# Tuning a minibinder against a Schistosoma LYR protein

The target is the Complex 1 LYR protein domain-containing protein from Schistosoma.

Target sequence (possibly a single domain): MNYQLRLQSLSSNLLKEAQKFTDYNMRTYFMRKINKIFKNLSQVEDPNILETGLKKNEELLGVLTRQVTLNNIYPSGKSVIE

Starting binder: SVRAELRSFVRSAYNPRMMEDAAKLFREFLLDLFEEAKEEGLEEEARELVKEVIEEVGEEKKPRMPEEELEEIKAANLEVAEESFEEVRARN

Here is the predicted structure of the unmutated complex.
């Protein structure tokens, strides 16, 4: 029953990936969303709800990792330059 | 700002190279946006803002994308927006 360790590890990994977005709007949205998700999950006592929440956010980590990779190859904003 | 964030996700949703994952993130963003709007009593305003931004970004992409492909992506984005709106509206 290491839910606190899983929460801390998953939150840290999600925040690390979110910080890699070069798009300011996406980066700030995901940082805010991740912090809210894990604040709410830290209050959950039902292990079934907690496990479902952890699984959903492990999937989110995969999605974010792939999207960050694509975003760095195909940047959305040309205003980054000059 | 909410409009700036929405615009970033809509632009990503128009990118055919990012389709499946971008659509998932776009849907997640819209669910959050509509839920917050529902709490503020601004559901219809949010619905119209989302439609407006999808249309605006579509016009930006028009010279850079075949018309048929653009219309398919725009229609898909509008469908995701309506499905997300109805999903949140049905809650509680």
């Amino acid at each position: 029953m290491n839910y606190q360790l899983r929460l801390q590890s998953l939150s840290s990994n999600l925040l690390k990936e979110a910080q890699k977005f070069t798009d300011y709007n996406m980066r700030t949205y995901f940082m805010r969303k991740i912090n809210k998700i894990f604040k709410n999950l830290s209050q959950v006592e039902d292990p079934n709800i907690l496990e479902t929440g952890l699984k959903k956010n492990e999937e989110l980590l995969g999605v974010l990792t792939r999207q960050v990779t694509l975003n760095n190859i195909y940047p959305s904003g040309k205003s980054v330059i000059e | 700002s909410v409009r700036a964030e929405l615009r970033s996700f809509v632009r990503s949703a128009y990118n055919p190279r990012m389709m499946e994952d971008a659509a998932k993130l776009f849907r997640e963003f819209l669910l959050d946006l509509f839920e917050e709007a529902k709490e503020e009593g601004l559901e219809e305003e949010a619905r119209e803002l989302v439609k407006e931004v999808i249309e605006e970004v579509g016009e930006e992409k028009k010279p850079r994308m075949p018309e048929e492909e653009l219309e398919e992506i725009k229609a898909a984005n509008l469908e995701v927006a309506e499905e997300s709106f109805e999903e949140v509206r049905a809650r509680n």

All structures and binding outcomes here are computed predictions, not measurements.

## 1. F9W

Q: Binder F9, on helix 1, rests against target M26, Y29 and F30. Should F9W be avoided?

A: Yes, predicted binding drops. Tryptophan meets the same residues, so this hydrophobic patch probably fits the smaller ring better.

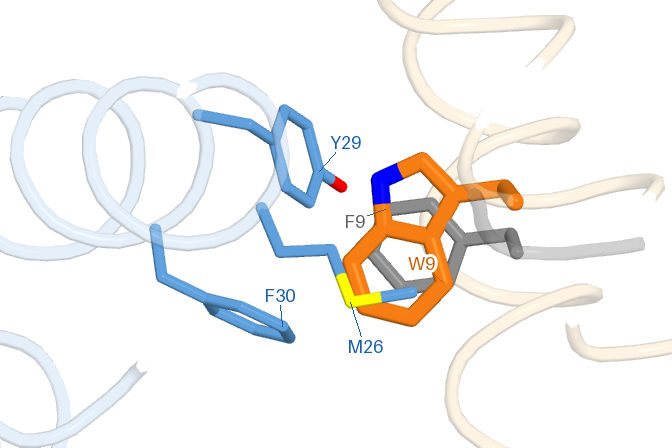
F9W beside target M26, Y29 and F30, with the old side chain gray, the new one orange and target residues blue. Here and below, any dashes link polar atoms that lie close in one sampled model; the text counts only contacts that most of the models share.

## 2. K24Y/R64E

Q: Binder K24, on helix 2, grazes target V63, while binder R64 has no stable contact. After K24Y/R64E, how well does this binder bind?

A: Probably better than before, and this becomes the baseline. Y24 lies against target E59 and V63, while E64 still lacks a partner. The ring's broad surface likely helps, though neither change is tested alone.

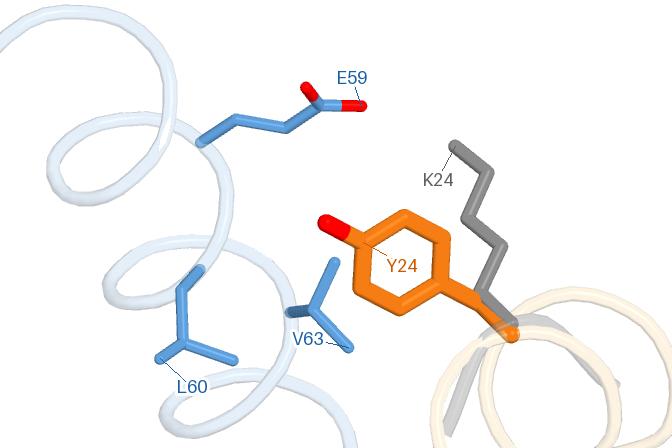
K24Y beside target E59, L60 and V63.

## 3. D21W

Q: Binder D21 touches target V63 and Q67 and forms a salt bridge with R66. What is the expected affinity change for the D21W variant?

A: A large decrease. Tryptophan contacts target R66, Q67 and L70, but the binder shifts, and its E5 and S8 lose polar contacts. The ring may be too bulky for the original arrangement.

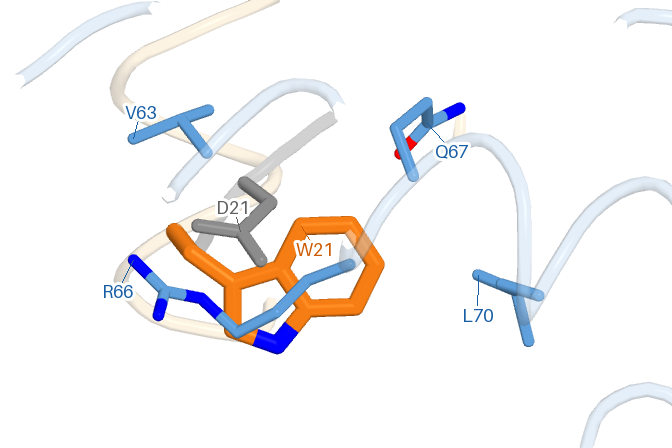
D21W among target V63, R66, Q67 and L70.

## 4. R11Q/D32W

Q: Binder R11 brushes target S76, and binder D32 hydrogen-bonds to target Y29 and pairs with K33. Weaker or stronger: the binder with R11Q/D32W?

A: Much weaker, by prediction. Q11 and W32 lean on target S76 and Y29 respectively, but target K33 loses its salt bridges to binder positions 28 and 32. That loss is a plausible cause.

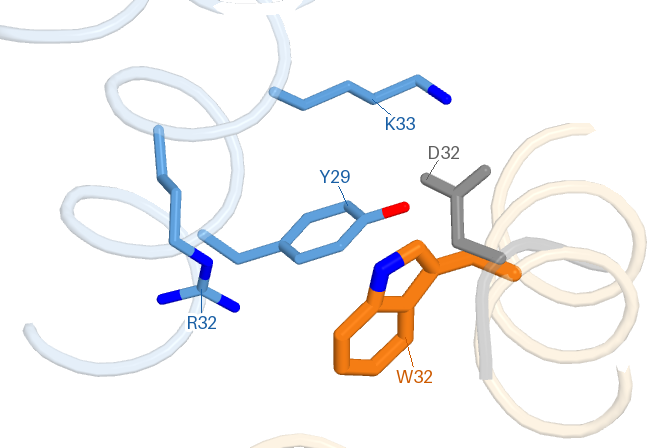
D32W near target Y29, R32 and K33.

## 5. R11N/Y24M/E28L/F29G

Q: Binder R11 skims target S76, Y24 contacts target E59 and V63, E28 pairs with target K33, and F29 meets target Y29. What's the verdict on R11N/Y24M/E28L/F29G?

A: Unfavourable, with far weaker predicted binding. M24 still finds target V63, but L28 cannot form a salt bridge and G29 hardly reaches target Y29. Lost charge pairing and aromatic packing may both contribute.

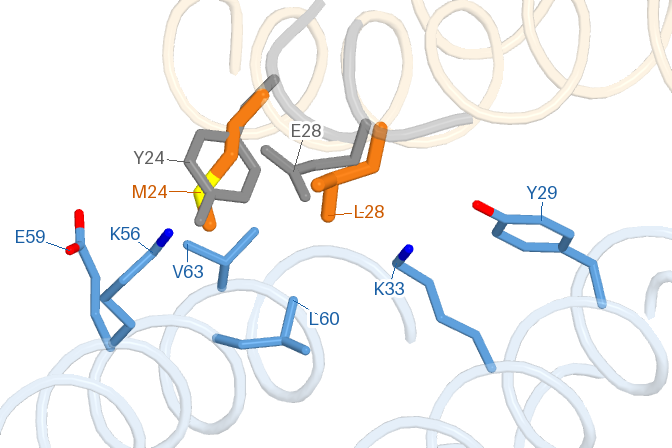
Y24M/E28L with target Y29, K33, E59, L60 and V63.

## 6. F29L

Q: Binder F29 sits against target Y29. Should F29L be avoided?

A: Yes, modelled binding falls. Leucine keeps that contact, but the binder moves and its F9 leaves target M26. An aromatic ring probably seats the helix better against the tyrosine.

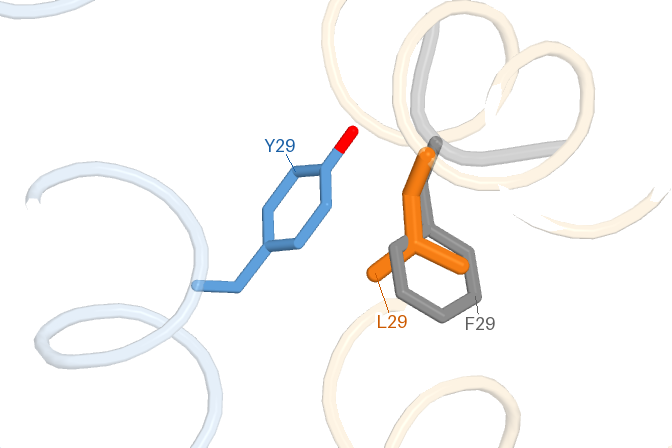
F29L next to target Y29.

## 7. E5Q/R17E/D21E/E64A

Q: Binder E5 and D21 form salt bridges with target R32 and R66 respectively. Binder R17 grazes target L70, and E64 has no firm partner. After E5Q/R17E/D21E/E64A, how well does it bind?

A: Probably far less well. E21 keeps its salt bridge but loses target V63 and Q67, while neutral Q5 gives up target R32. Either loss could matter.

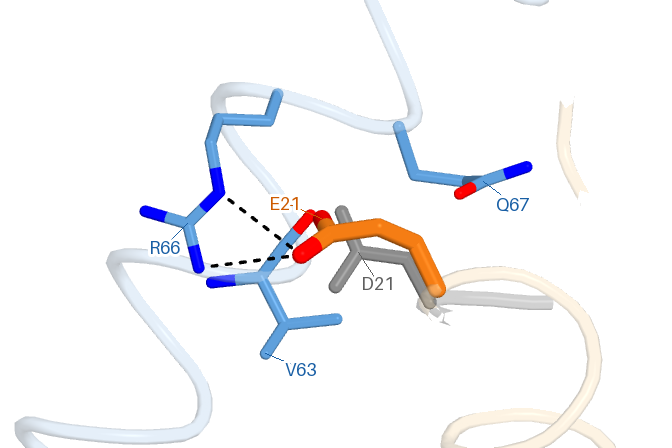
D21E beside target V63, R66 and Q67.

## 8. P16N

Q: Binder P16, at the end of helix 1, makes no lasting target contact. What affinity change is expected for P16N?

A: An increase, making this the baseline. The binder repositions, N16 hydrogen-bonds to target Q67, and binder S12 meets target M26. The gain may come from the new bond or from releasing proline's constraint on the backbone.

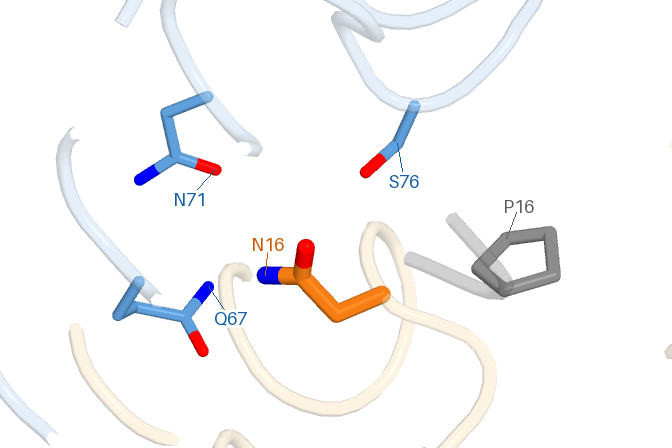
P16N near target Q67, N71 and S76, with the old binder overlaid on the new pose.

## 9. D21E

Q: Binder D21 now contacts target V63 and pairs with R66. Weaker or stronger: the binder with D21E alone?

A: Weaker, in the prediction. Glutamate keeps those contacts, but binder N16 and A22 lose their hydrogen bonds to target Q67. With the charge unchanged, the extra length is the likely problem.

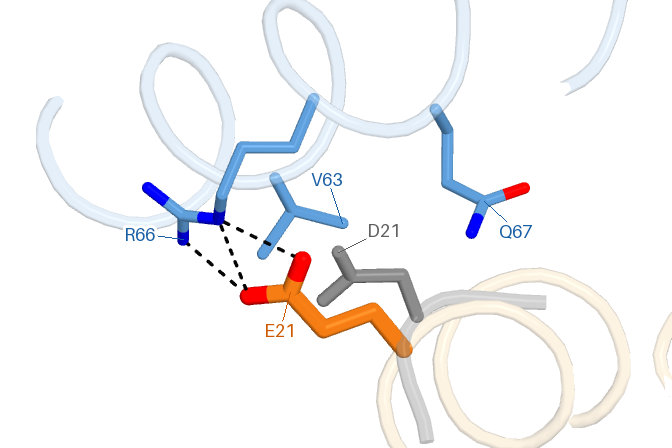
D21E with target V63, R66 and Q67.

## 10. Y24K/L25W

Q: Binder Y24 lies against target E59 and V63, and binder L25 nestles among target F30, V63, L64 and Q67. What's the verdict on Y24K/L25W?

A: Unfavourable: computed binding is much weaker. No reliable arrangement emerges, so contacts cannot explain the result. Tryptophan may overfill leucine's site, and the variant also surrenders the tyrosine ring.

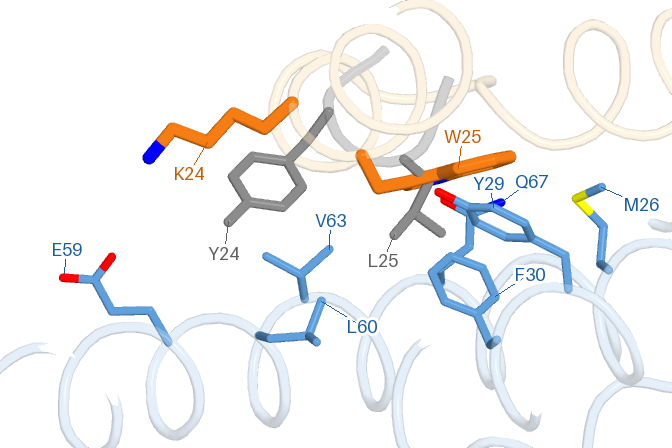
Y24K/L25W with target F30, E59, L60, V63 and Q67.

## 11. A4M/F9S/L25F/E64Y

Q: Binder F9 and L25 cover the hydrophobic surface around target F30. Binder A4 brushes target N25, and E64 skims target K78 and S79. Should A4M/F9S/L25F/E64Y be avoided?

A: Yes, predicted binding drops sharply. The binder cannot be placed with confidence, so the cause is uncertain. Shrinking one hydrophobic anchor while enlarging another is a reasonable suspect.

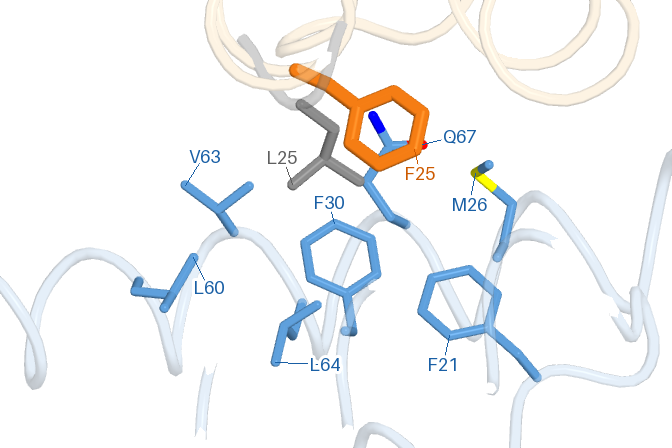
L25F among target F21, F30, L60, V63 and L64.

## 12. N15E/A37Y/P66E/I73A

Q: Binder N15 lightly touches target S76 and S79, while binder A37, P66 and I73 have no consistent target contact. After N15E/A37Y/P66E/I73A, how well does it bind?

A: Probably about as well as before, so the baseline stays. The new side chains hardly engage the target. Binder N16 loses its bond to target Q67, perhaps offset by binder M19 reaching target L70.

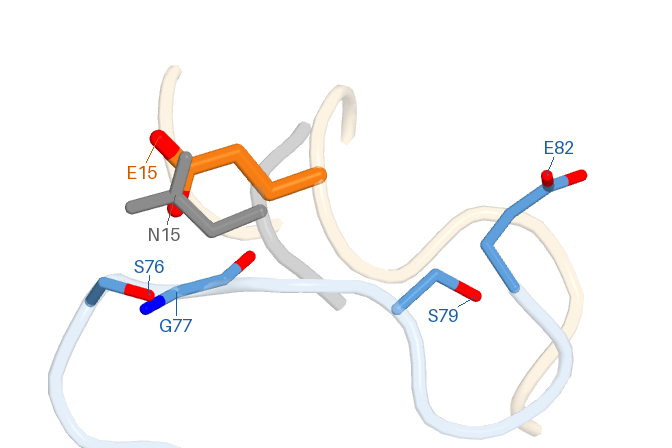
N15E near target S76, G77, S79 and E82.

## 13. E5N/S8G

Q: Binder E5 touches target N25 and pairs with R32, while binder S8 hydrogen-bonds to target D23 and N25. What is the expected affinity change for E5N/S8G?

A: A large decrease. Both replacements make only glancing contact. Removing the charge and the hydroxyl together probably loosens helix 1 from this polar patch.

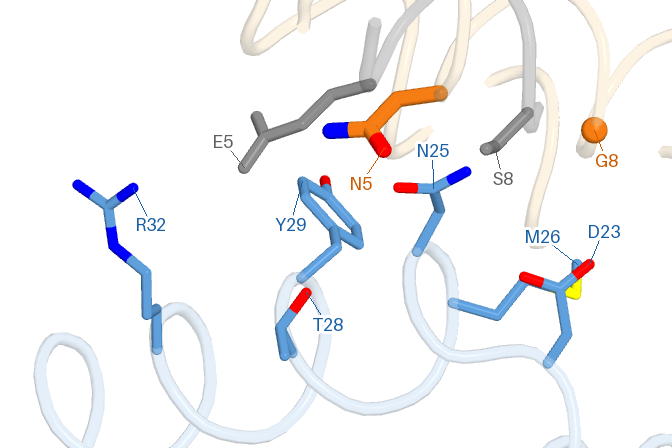
E5N/S8G beside target D23, N25, M26 and R32.

## 14. D21Y/E64A

Q: Binder D21 engages target V63 and R66, and binder E64 grazes target K78 and S79. Weaker or stronger: the binder with D21Y/E64A?

A: Far weaker, as modelled. The binder shifts, Y21 finds no stable partner, and hydrogen bonds to target Q67 disappear. As with D21W, bulk at position 21 looks like the trouble.

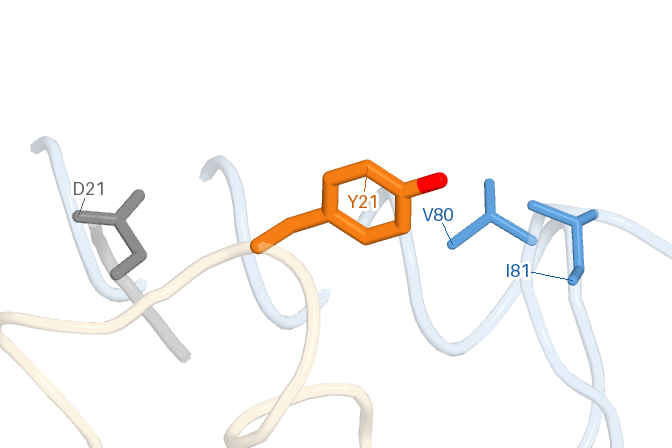
D21Y with target V80 and I81, the old binder overlaid on the new pose.

## 15. A4H/N15T

Q: Binder A4 just reaches target N25, and binder N15 skims target S76 and S79. What's the verdict on A4H/N15T?

A: Neutral. Predicted binding is about unchanged, and the baseline stands. H4 only brushes target N25 and T15 has no steady partner, suggesting that both positions are peripheral.

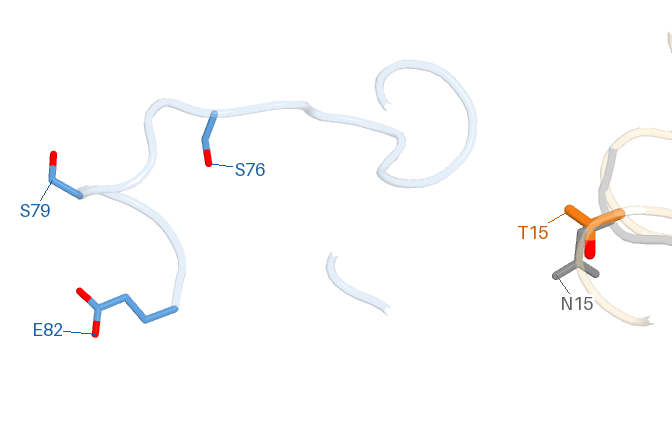
N15T near target S76, S79 and E82.

## 16. A22Q/L25F

Q: Binder A22 makes a backbone hydrogen bond with target Q67, and binder L25 sits among target F30, V63, L64 and Q67. Should A22Q/L25F be avoided?

A: Yes, computed binding falls steeply. Q22 keeps the backbone bond and F25 additionally reaches target L60, but binder N16 and Y24 lose contacts. The larger side chains may crowd their neighbours out of position.

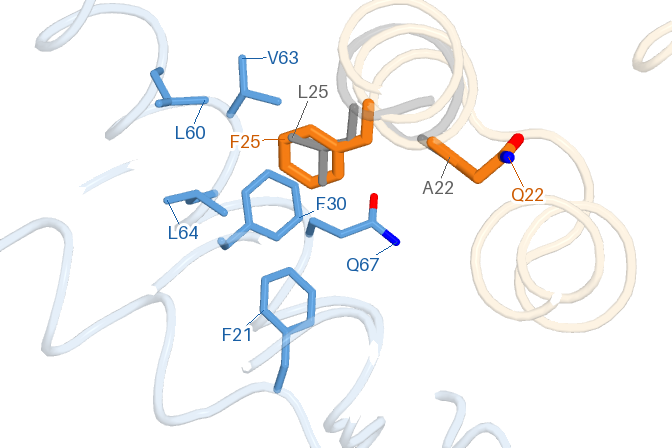
A22Q/L25F among target F30, L60, V63, L64 and Q67.

## 17. M19N/A37F/E39A/F85Y

Q: Binder M19, A37, E39 and F85 all lack stable target contacts. After M19N/A37F/E39A/F85Y, how well does it bind?

A: Probably better, and all four changes join the baseline. Only N19, in a loop, even grazes the target, at Q67 and L70. Binder D21 gains contact with target Q67 as A22 loses it, but contacts do not clearly explain the improvement.

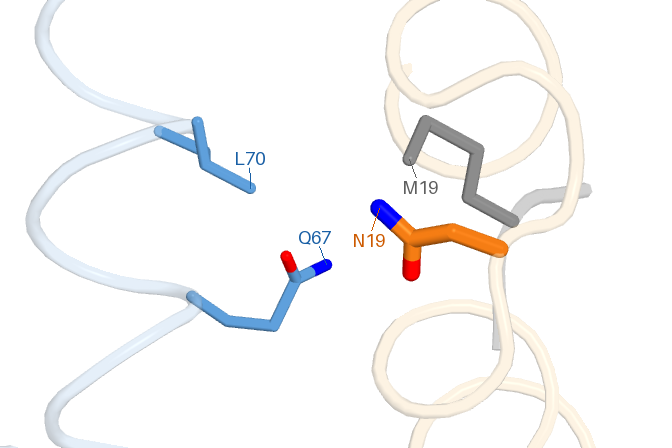
M19N beside target Q67 and L70.

## 18. D21G

Q: Binder D21 touches target V63 and Q67 and forms a salt bridge with R66. What affinity change is expected for D21G?

A: None to speak of, and D21 stays. Glycine loses the salt bridge, while binder Y24 gains contact with target L60. Given the results with glutamate, tyrosine and tryptophan, small size seems to matter more here than charge.

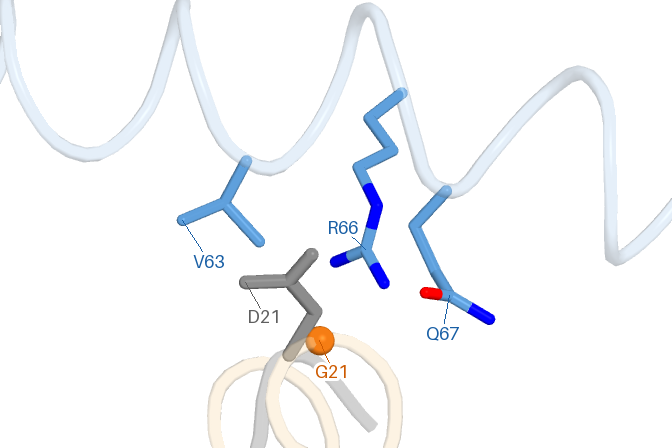
D21G near target V63, R66 and Q67.

## 19. S12M

Q: Binder S12 rests against target M26. Weaker or stronger: the binder with S12M?

A: Neither, by prediction, so serine stays. Methionine touches the same residue, and its extra hydrophobic length apparently adds little.

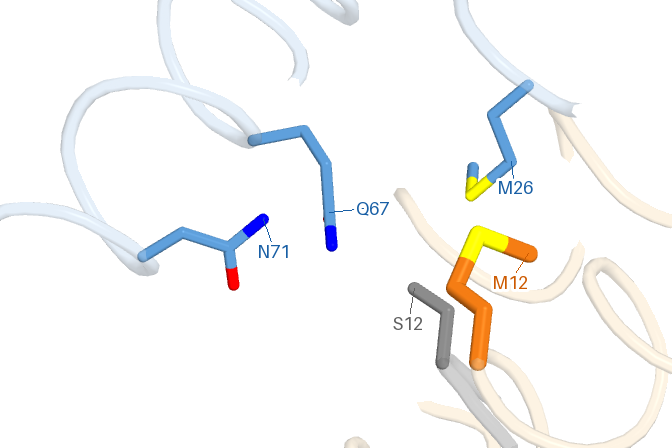
S12M with target M26, Q67 and N71.

## What this target wants

The best design is variant 17, which carries P16N/M19N/K24Y/A37F/E39A/R64E/F85Y. It is predicted to bind far better than the starting binder, with a confidently modelled interface.

Final binder: SVRAELRSFVRSAYNNRMNEDAAYLFREFLLDLFEEFKAEGLEEEARELVKEVIEEVGEEKKPEMPEEELEEIKAANLEVAEESYEEVRARN

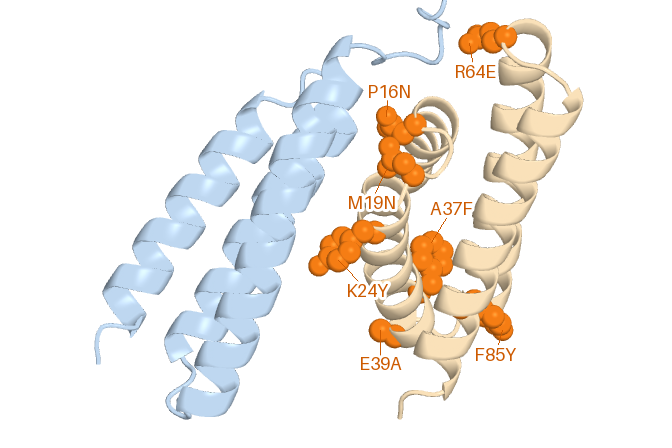
The final complex, with the target pale blue, the binder pale orange and side chains that differ from the start as orange spheres.

The predictions favour a closely fitted hydrophobic centre: binder F9 against target M26, Y29 and F30, binder L25 against target F30, V63 and L64, and binder F29 against target Y29. Binder Y24 extends this surface to target E59 and V63, although its benefit is never isolated.

Around the centre, they favour acids facing the target's positive charges, with binder E5 at target R32 and binder E28 and D32 at target K33. Binder S8 supplies a hydroxyl for target D23 and N25. Asparagine is preferred over proline at binder position 16, though its hydrogen bond is not a steady part of the final interface.

Binder position 21 does best with a small residue, either aspartate or glycine. The predictions argue against enlarging binder positions 9, 21 or 25, removing the ring at 29, or stripping the polar contacts at 5, 8, 28 and 32. The evidence for position 25 and those polar sites comes only from combined changes.